Q: An exposed tryptophan sits on a strand of the YjbR protein, at a site that also offers several arginines and a leucine-bearing loop. How does this 74-residue minibinder meet that surface?

Target: MADADDVRRLALALPDVVEIDSEGFDFRVGGKGFVWSYPERTPGTPRRIRTDIAVLYVGDEAEKQALLLGEPELFFTTSGYDGLPLVMLRLAQVDVARLEELVTDAWHMRVPDTLVGEPDGADPVSPGLSGAEQ

Starting binder: SIMEDPAFIFALDEAAELINFPLGIPPEEVKERFKRFARERGYEKQLGAEKDPQRLAALFASVISEFYEELSAQ

Backbone model:
């Protein structure tokens, strides 16, 4: 089963990932976060940073709901996250192989094409300045 | 105005911090831009008129989703 050290190892193994200094962990690519520590909020108290729970960027609402419904022991949300492409992951409940898949997928969704050297969906006109058209 | 309601202020504070992580936009700027967005689109009035808590929460989530997509496209 996984923990915050596994998140850090797996995130930093991906290209161009930067860790932002925080009370927990916060990993970004191209200035955009894809996995970070859960900021637990309780009305009337300061927020508490949980390092045993990761907030994970997801592709869209359909993916978010599939994770929540299919693996409720791993994933949860709160009303404050409604309408955002984010889901919480219980690190102690996920094996490292599954965590690697989730972290890598989130990174893929946040990495700009310019960082990986390939324009997304634009091979024939890459880099967009090259001449020939059909 | 719904913008002066303490429960709404708390919900918007949370949303602004959660939008900061993936987009890097400061939470106070997120809140300011949200208020302008909601006013221009008529959402401020719709949110203020909804009296059922569950329907209000669903409406807020829908408005937040649209706002997030607009911010992320900039």
């Amino acid at each position: 089963m996984a923990d915050a050290d596994d998140v850090r190892r797996l995130a930093l193994a991906l290209p161009d990932v930067v860790e932002i200094d925080s009370e927990g962990f916060d990993f970004r690519v191209g200035g955009k976060g894809f996995v970070w520590s859960y900021p637990e909020r309780t009305p009337g108290t300061p927020r508490r940073i949980r390092t045993d729970i990761a907030v994970l960027y997801v592709g869209d609402e359909a993916e978010k709901q599939a994770l929540l419904l299919g693996e409720p022991e791993l994933f949860f949300t709160t009303s404050g996250y409604d309408g955002l492409p984010l889901v919480m992951l219980r690190l102690a409940q996920v094996d490292v192989a599954r965590l690697e898949e989730l972290v890598t997928d989130a990174w893929h969704m946040r990495v700009p094409d310019t960082l990986v050297g390939e324009p997304d969906g634009a091979d024939p006109v890459s880099p967009g300045l090259s001449g020939a058209e059909q | 105005s719904i913008m002066e309601d303490p429960a709404f202020i708390f919900a918007l504070d949370e949303a602004a911090e959660l939008i900061n992580f993936p987009l890097g936009i400061p939470p106070e700027e997120v809140k300011e831009r949200f208020k302008r967005f909601a006013r221009e689109r008529g959402y401020e009035k719709q949110l203020g008129a909804e009296k059922d808590p569950q329907r209000l929460a669903a409406l807020f989530a829908s408005v937040i989703s649209e706002f997030y997509e607009e911010l992320s496209a900039q």

A: All structures and binding effects here are computed predictions, not laboratory measurements. In binder helix 1, F21 and P22 rest against that tryptophan, target W36, while E17 forms salt bridges with target R41 and R47. Binder L18 and I19, with I64 and Y68 from helix 4, gather around target L84.

Q: What does the binder mutant A61->K/Y68->V do?

A: It is predicted to diminish binding sharply. Originally, A61 touches target D82 and Y68 covers target L84 and P85. Valine probably cannot reach as far as tyrosine, but the mutant cannot be placed reliably, so its contacts are unknown.

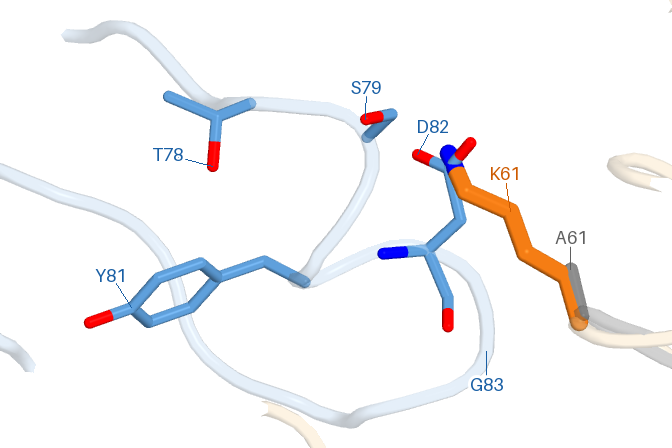
A61->K laid onto the earlier pose, with the old side chain gray, the new one orange, and target residues including D82 and G83 blue. Here and below, any dashes link polar atoms that lie close in one sampled model; a bond that most other predictions lack is treated as absent in the text.

Q: And F21->W/S65->N?

A: Predicted binding is reduced. W21 keeps contact with target W36, spreads along that strand and hydrogen-bonds to target D26 and G33, while N65 adds a bond to the backbone of target G83. Binder P22 loses W36, so the larger ring may displace its neighbor, though either mutation could be responsible.

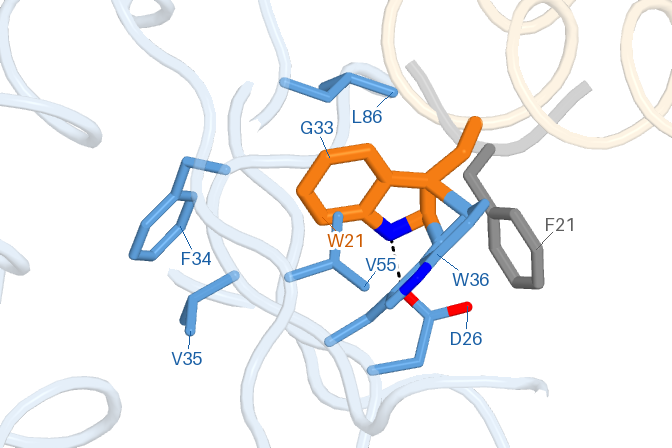
F21->W beside target D26, G33, W36 and L86.

Q: What about F21->K?

A: Lysine is predicted to be harmful. It still touches target W36 and gains a salt bridge to D26 and a backbone bond to G33, but sits near the target's positive R28. That repulsion, and the lost bridge from binder E17 to target R47, may outweigh the gains.

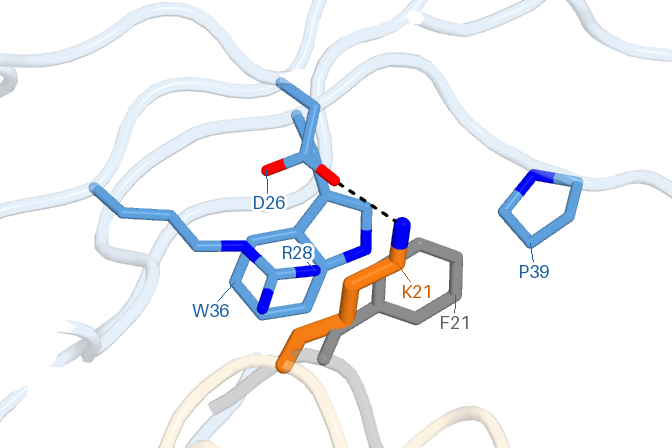
F21->K among target D26, R28 and W36.

Q: How does A61->K fare alone?

A: It is predicted to destabilize the complex. Lysine touches target D82 as alanine does, without a salt bridge, and helix 1 even gains contacts, so the cause is unclear. The steeper drop in the double mutant suggests that Y68->V adds harm of its own.

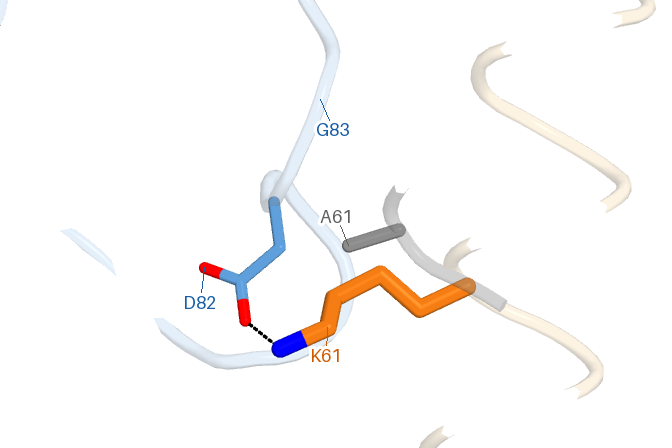
A61->K next to target D82 and G83.

Q: What happens with F10->Y?

A: It is predicted to boost binding, and this mutant becomes the best design so far. In helix 1, F10 lies against target P43, whereas Y10 only grazes R41, T42 and P43. A hydroxyl may suit this partly polar loop, but no new bond explains the gain.

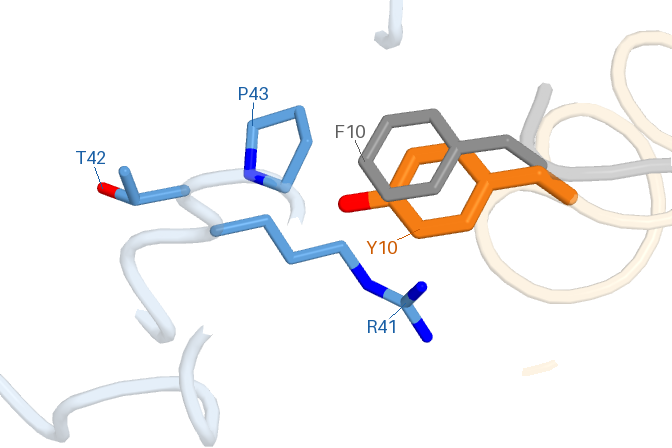
F10->Y by target R41, T42 and P43.

Q: Building on that, what of E17->W/I19->R?

A: Predicted binding is greatly reduced, and no dependable arrangement of the complex emerges. Tryptophan cannot replace E17's salt bridges to target R41 and R47, and arginine puts a charge where I19 meets the target's hydrophobic L84. Either could plausibly do the damage.

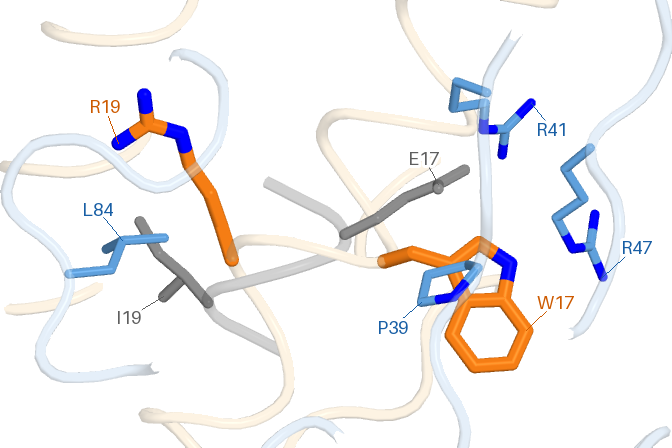
E17->W/I19->R with target R41, R47 and L84.

Q: And F21->Y?

A: This mutation is predicted to be helpful and is carried forward with Y10. In this background, both rings lie against target D26 and W36, with the backbone hydrogen-bonded to target G33. Binder Y10 now settles against target R41, but the contacts at position 21 do not explain the improvement.

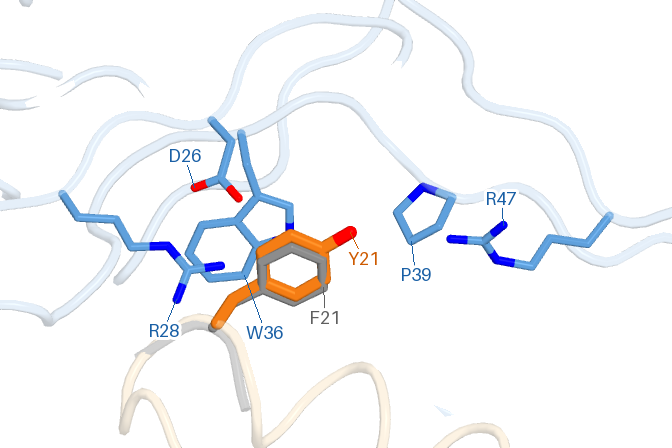
F21->Y near target D26, R28 and W36.

Q: What comes of D13->Q/A61->T?

A: The pair is predicted to destabilize the complex severely. Neutral glutamine gives up D13's salt bridge to target R41, while T61 still touches target D82. Binder Y10 and E17 also lose packing around the target's R41 and R47. The missing charge is a likely cause, though threonine may contribute.

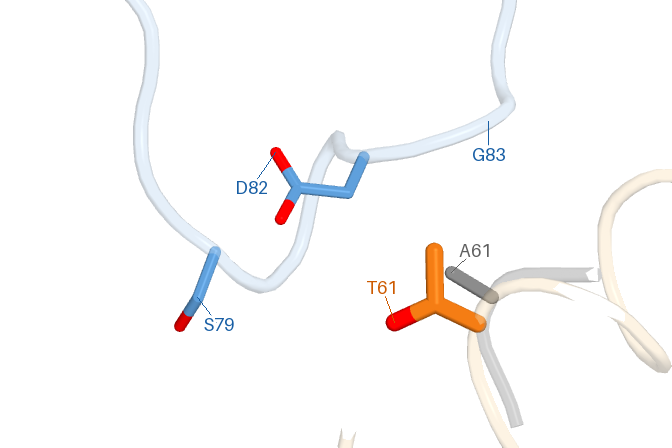
A61->T beside target S79, D82 and G83.

Q: What about D13->P?

A: It is predicted to be very harmful. The bridge to target R41 disappears and the binder sits differently, with P13 against target R28 and W36. Proline lacks both the charge and a backbone NH, so it may also distort helix 1.

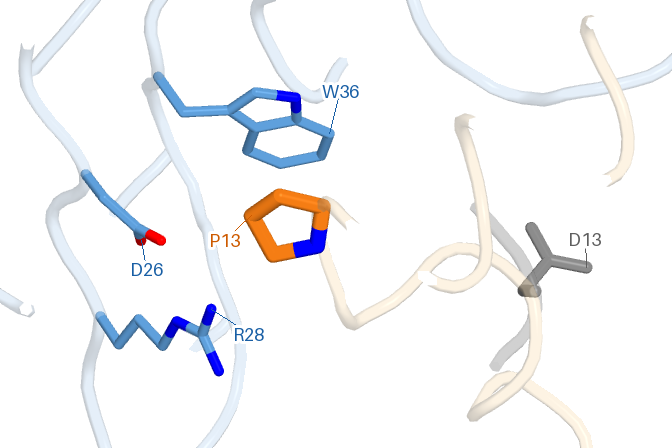
D13->P with target D26, R28 and W36, the old binder laid onto the new pose.

Q: How does E14->K/Y21->I do?

A: It is predicted to diminish binding greatly. K14 stays against target R41, putting like charges together. I21 keeps target W36 and G33 but trades D26 for R28, and binder A61 and I64 let go of target D82 and L84. The effects of the two mutations cannot be separated.

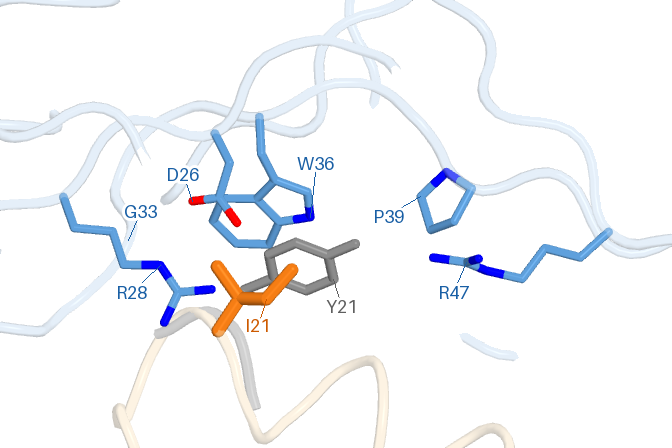
Y21->I among target D26, R28, G33 and W36.

Q: And L18->M/Y21->I?

A: Predicted binding is again much reduced. M18 retains leucine's contacts with target Y81 and L84 and adds G80, while I21 makes the same trade as before. Suspicion falls on the shared isoleucine, whose branching near the backbone may fit poorly, but it never appears alone.

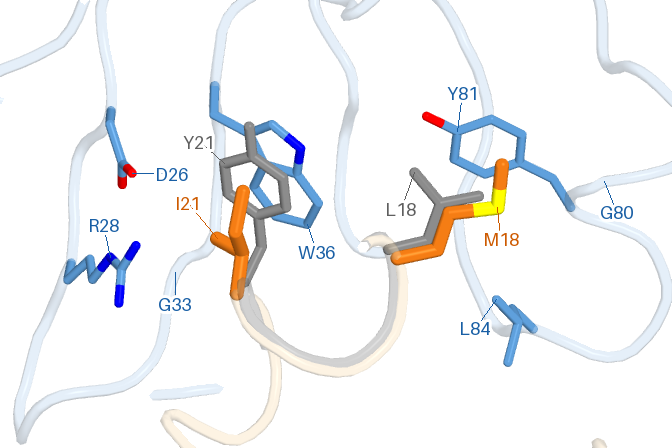
L18->M/Y21->I with target R28, W36, Y81 and L84.

Q: What does A15->K/P22->A change?

A: It is predicted to stabilize the complex, and both mutations join the best design so far. A15 has no lasting contact, whereas K15 hydrogen-bonds to the backbone of target S79, G80 and D82, whose carbonyl oxygens suit its positive tip. A22 gives up proline's packing against target W36 and Y57, keeps the bond to R110 and gains a backbone bond with G33, probably through its freed NH. Either mutation or both may account for the gain.

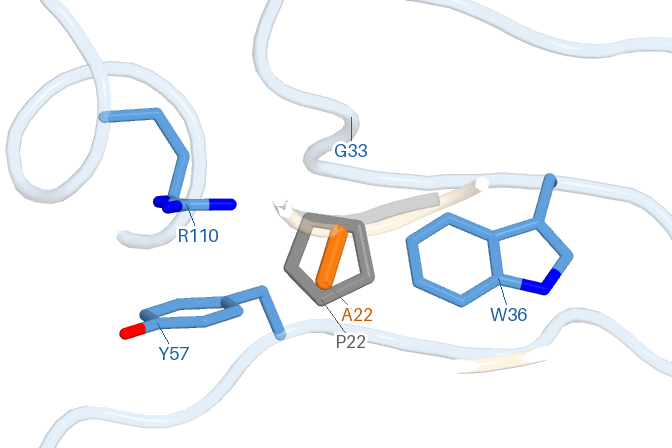
P22->A near target G33, W36, Y57 and R110.

Q: From there, what about Y21->A?

A: Predicted binding is essentially unchanged, and Y21 stays. Alanine loses target D26 but still touches W36 and keeps the backbone bond with G33. With K15 and A22 present, the ring appears dispensable.

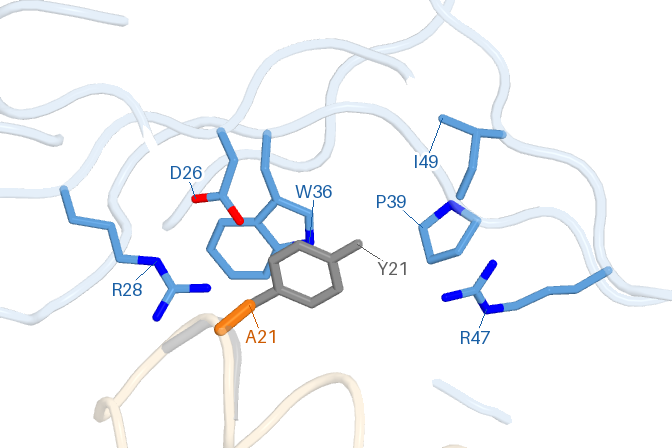
Y21->A facing target D26, R28 and W36.

Q: And L56->F?

A: It is predicted to be harmless, but brings no gain and is not kept. Neither side chain at this helix 4 position makes sustained contact with the target.

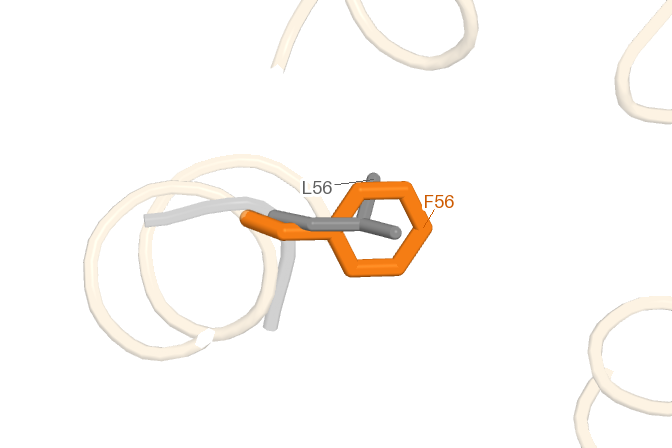
L56->F, with no target residue close enough to draw.

Q: How does Y10->Q/I64->N turn out?

A: This mutant is predicted to diminish binding. Q10 only brushes target R41, and N64 swaps isoleucine's packing against target G83 and L84 for a hydrogen bond to the D82 backbone. Binder D13 loses its salt bridge, and K15 its bonds to target S79 and G80. The new polar contact apparently cannot repay these losses.

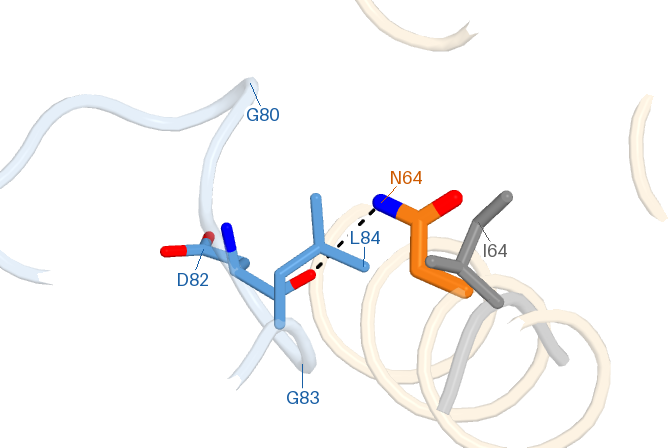
I64->N beside target D82, G83 and L84.

Q: What does A22->N do?

A: It leaves predicted binding about the same, so A22 remains. Asparagine still bonds with target G33 and R110 and also touches W36. Binder E14 and Y68 gain contacts, but binder N20 loses its backbone bond to target R28, so the changes may cancel.

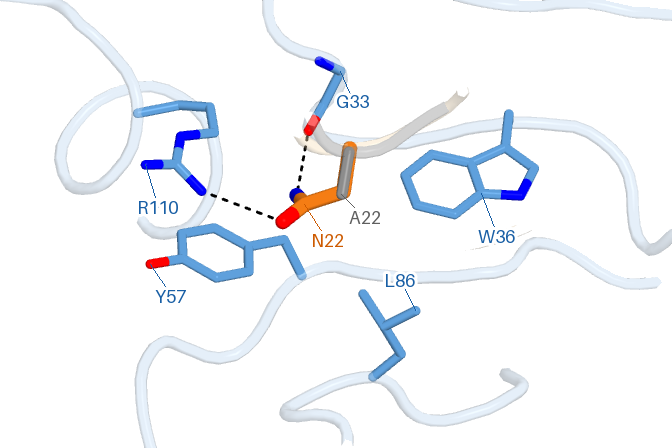
A22->N among target G33, W36 and R110.

Q: And E14->Y/L23->P?

A: Together they are predicted to be highly harmful. Y14 keeps target R41 and adds G80, while P23 meets target R28 in place of leucine's faint contacts with G31, K32 and R110. Binder D13, N20 and Y21 lose their links to target R41, R28 and D26, respectively. Proline may strain the helix, though the bulky tyrosine could share the blame.

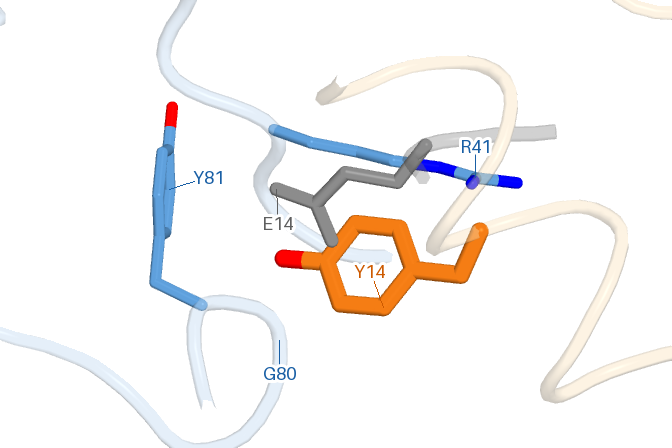
E14->Y next to target R41, G80 and Y81.

Q: Which design is best overall?

A: The one carrying F10->Y/A15->K/F21->Y/P22->A, whose predicted binding is greatly improved over the start, with a confidently modelled interface.

Final binder: SIMEDPAFIYALDEKAELINYALGIPPEEVKERFKRFARERGYEKQLGAEKDPQRLAALFASVISEFYEELSAQ

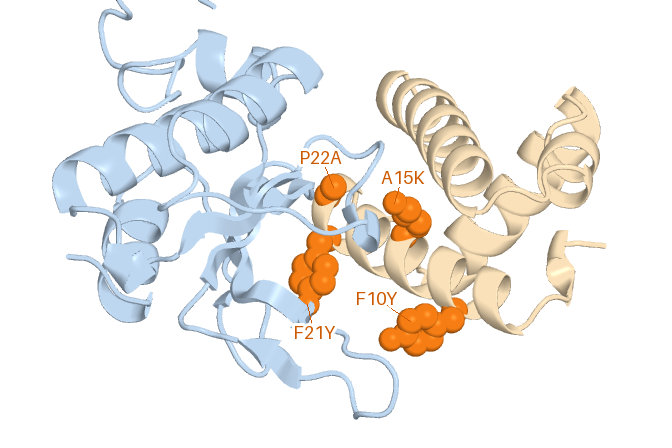
The final complex, with the target pale blue, the binder pale orange and the mutated side chains as orange spheres.

Q: So what does this target want from a binder?

A: The predictions favor acidic residues at binder positions 13 and 17, facing the target's R41 and R47 patch, and hydrophobic side chains at 18, 19, 64 and 68 around target L84. They also favor tyrosine at 10, a small residue at 61, and the combination of lysine at 15, reaching the target backbone, with alanine at 22, where asparagine serves equally well. The backbone at 21 and 22 pairs with target G33. Tyrosine outdoes phenylalanine at 21, although alanine suffices in the final background.

They disfavor lysine at 21 or 61 and proline at 13. Isoleucine or tryptophan at 21, proline at 23 and polar replacements around target L84 also look risky, though that evidence comes only from double mutants.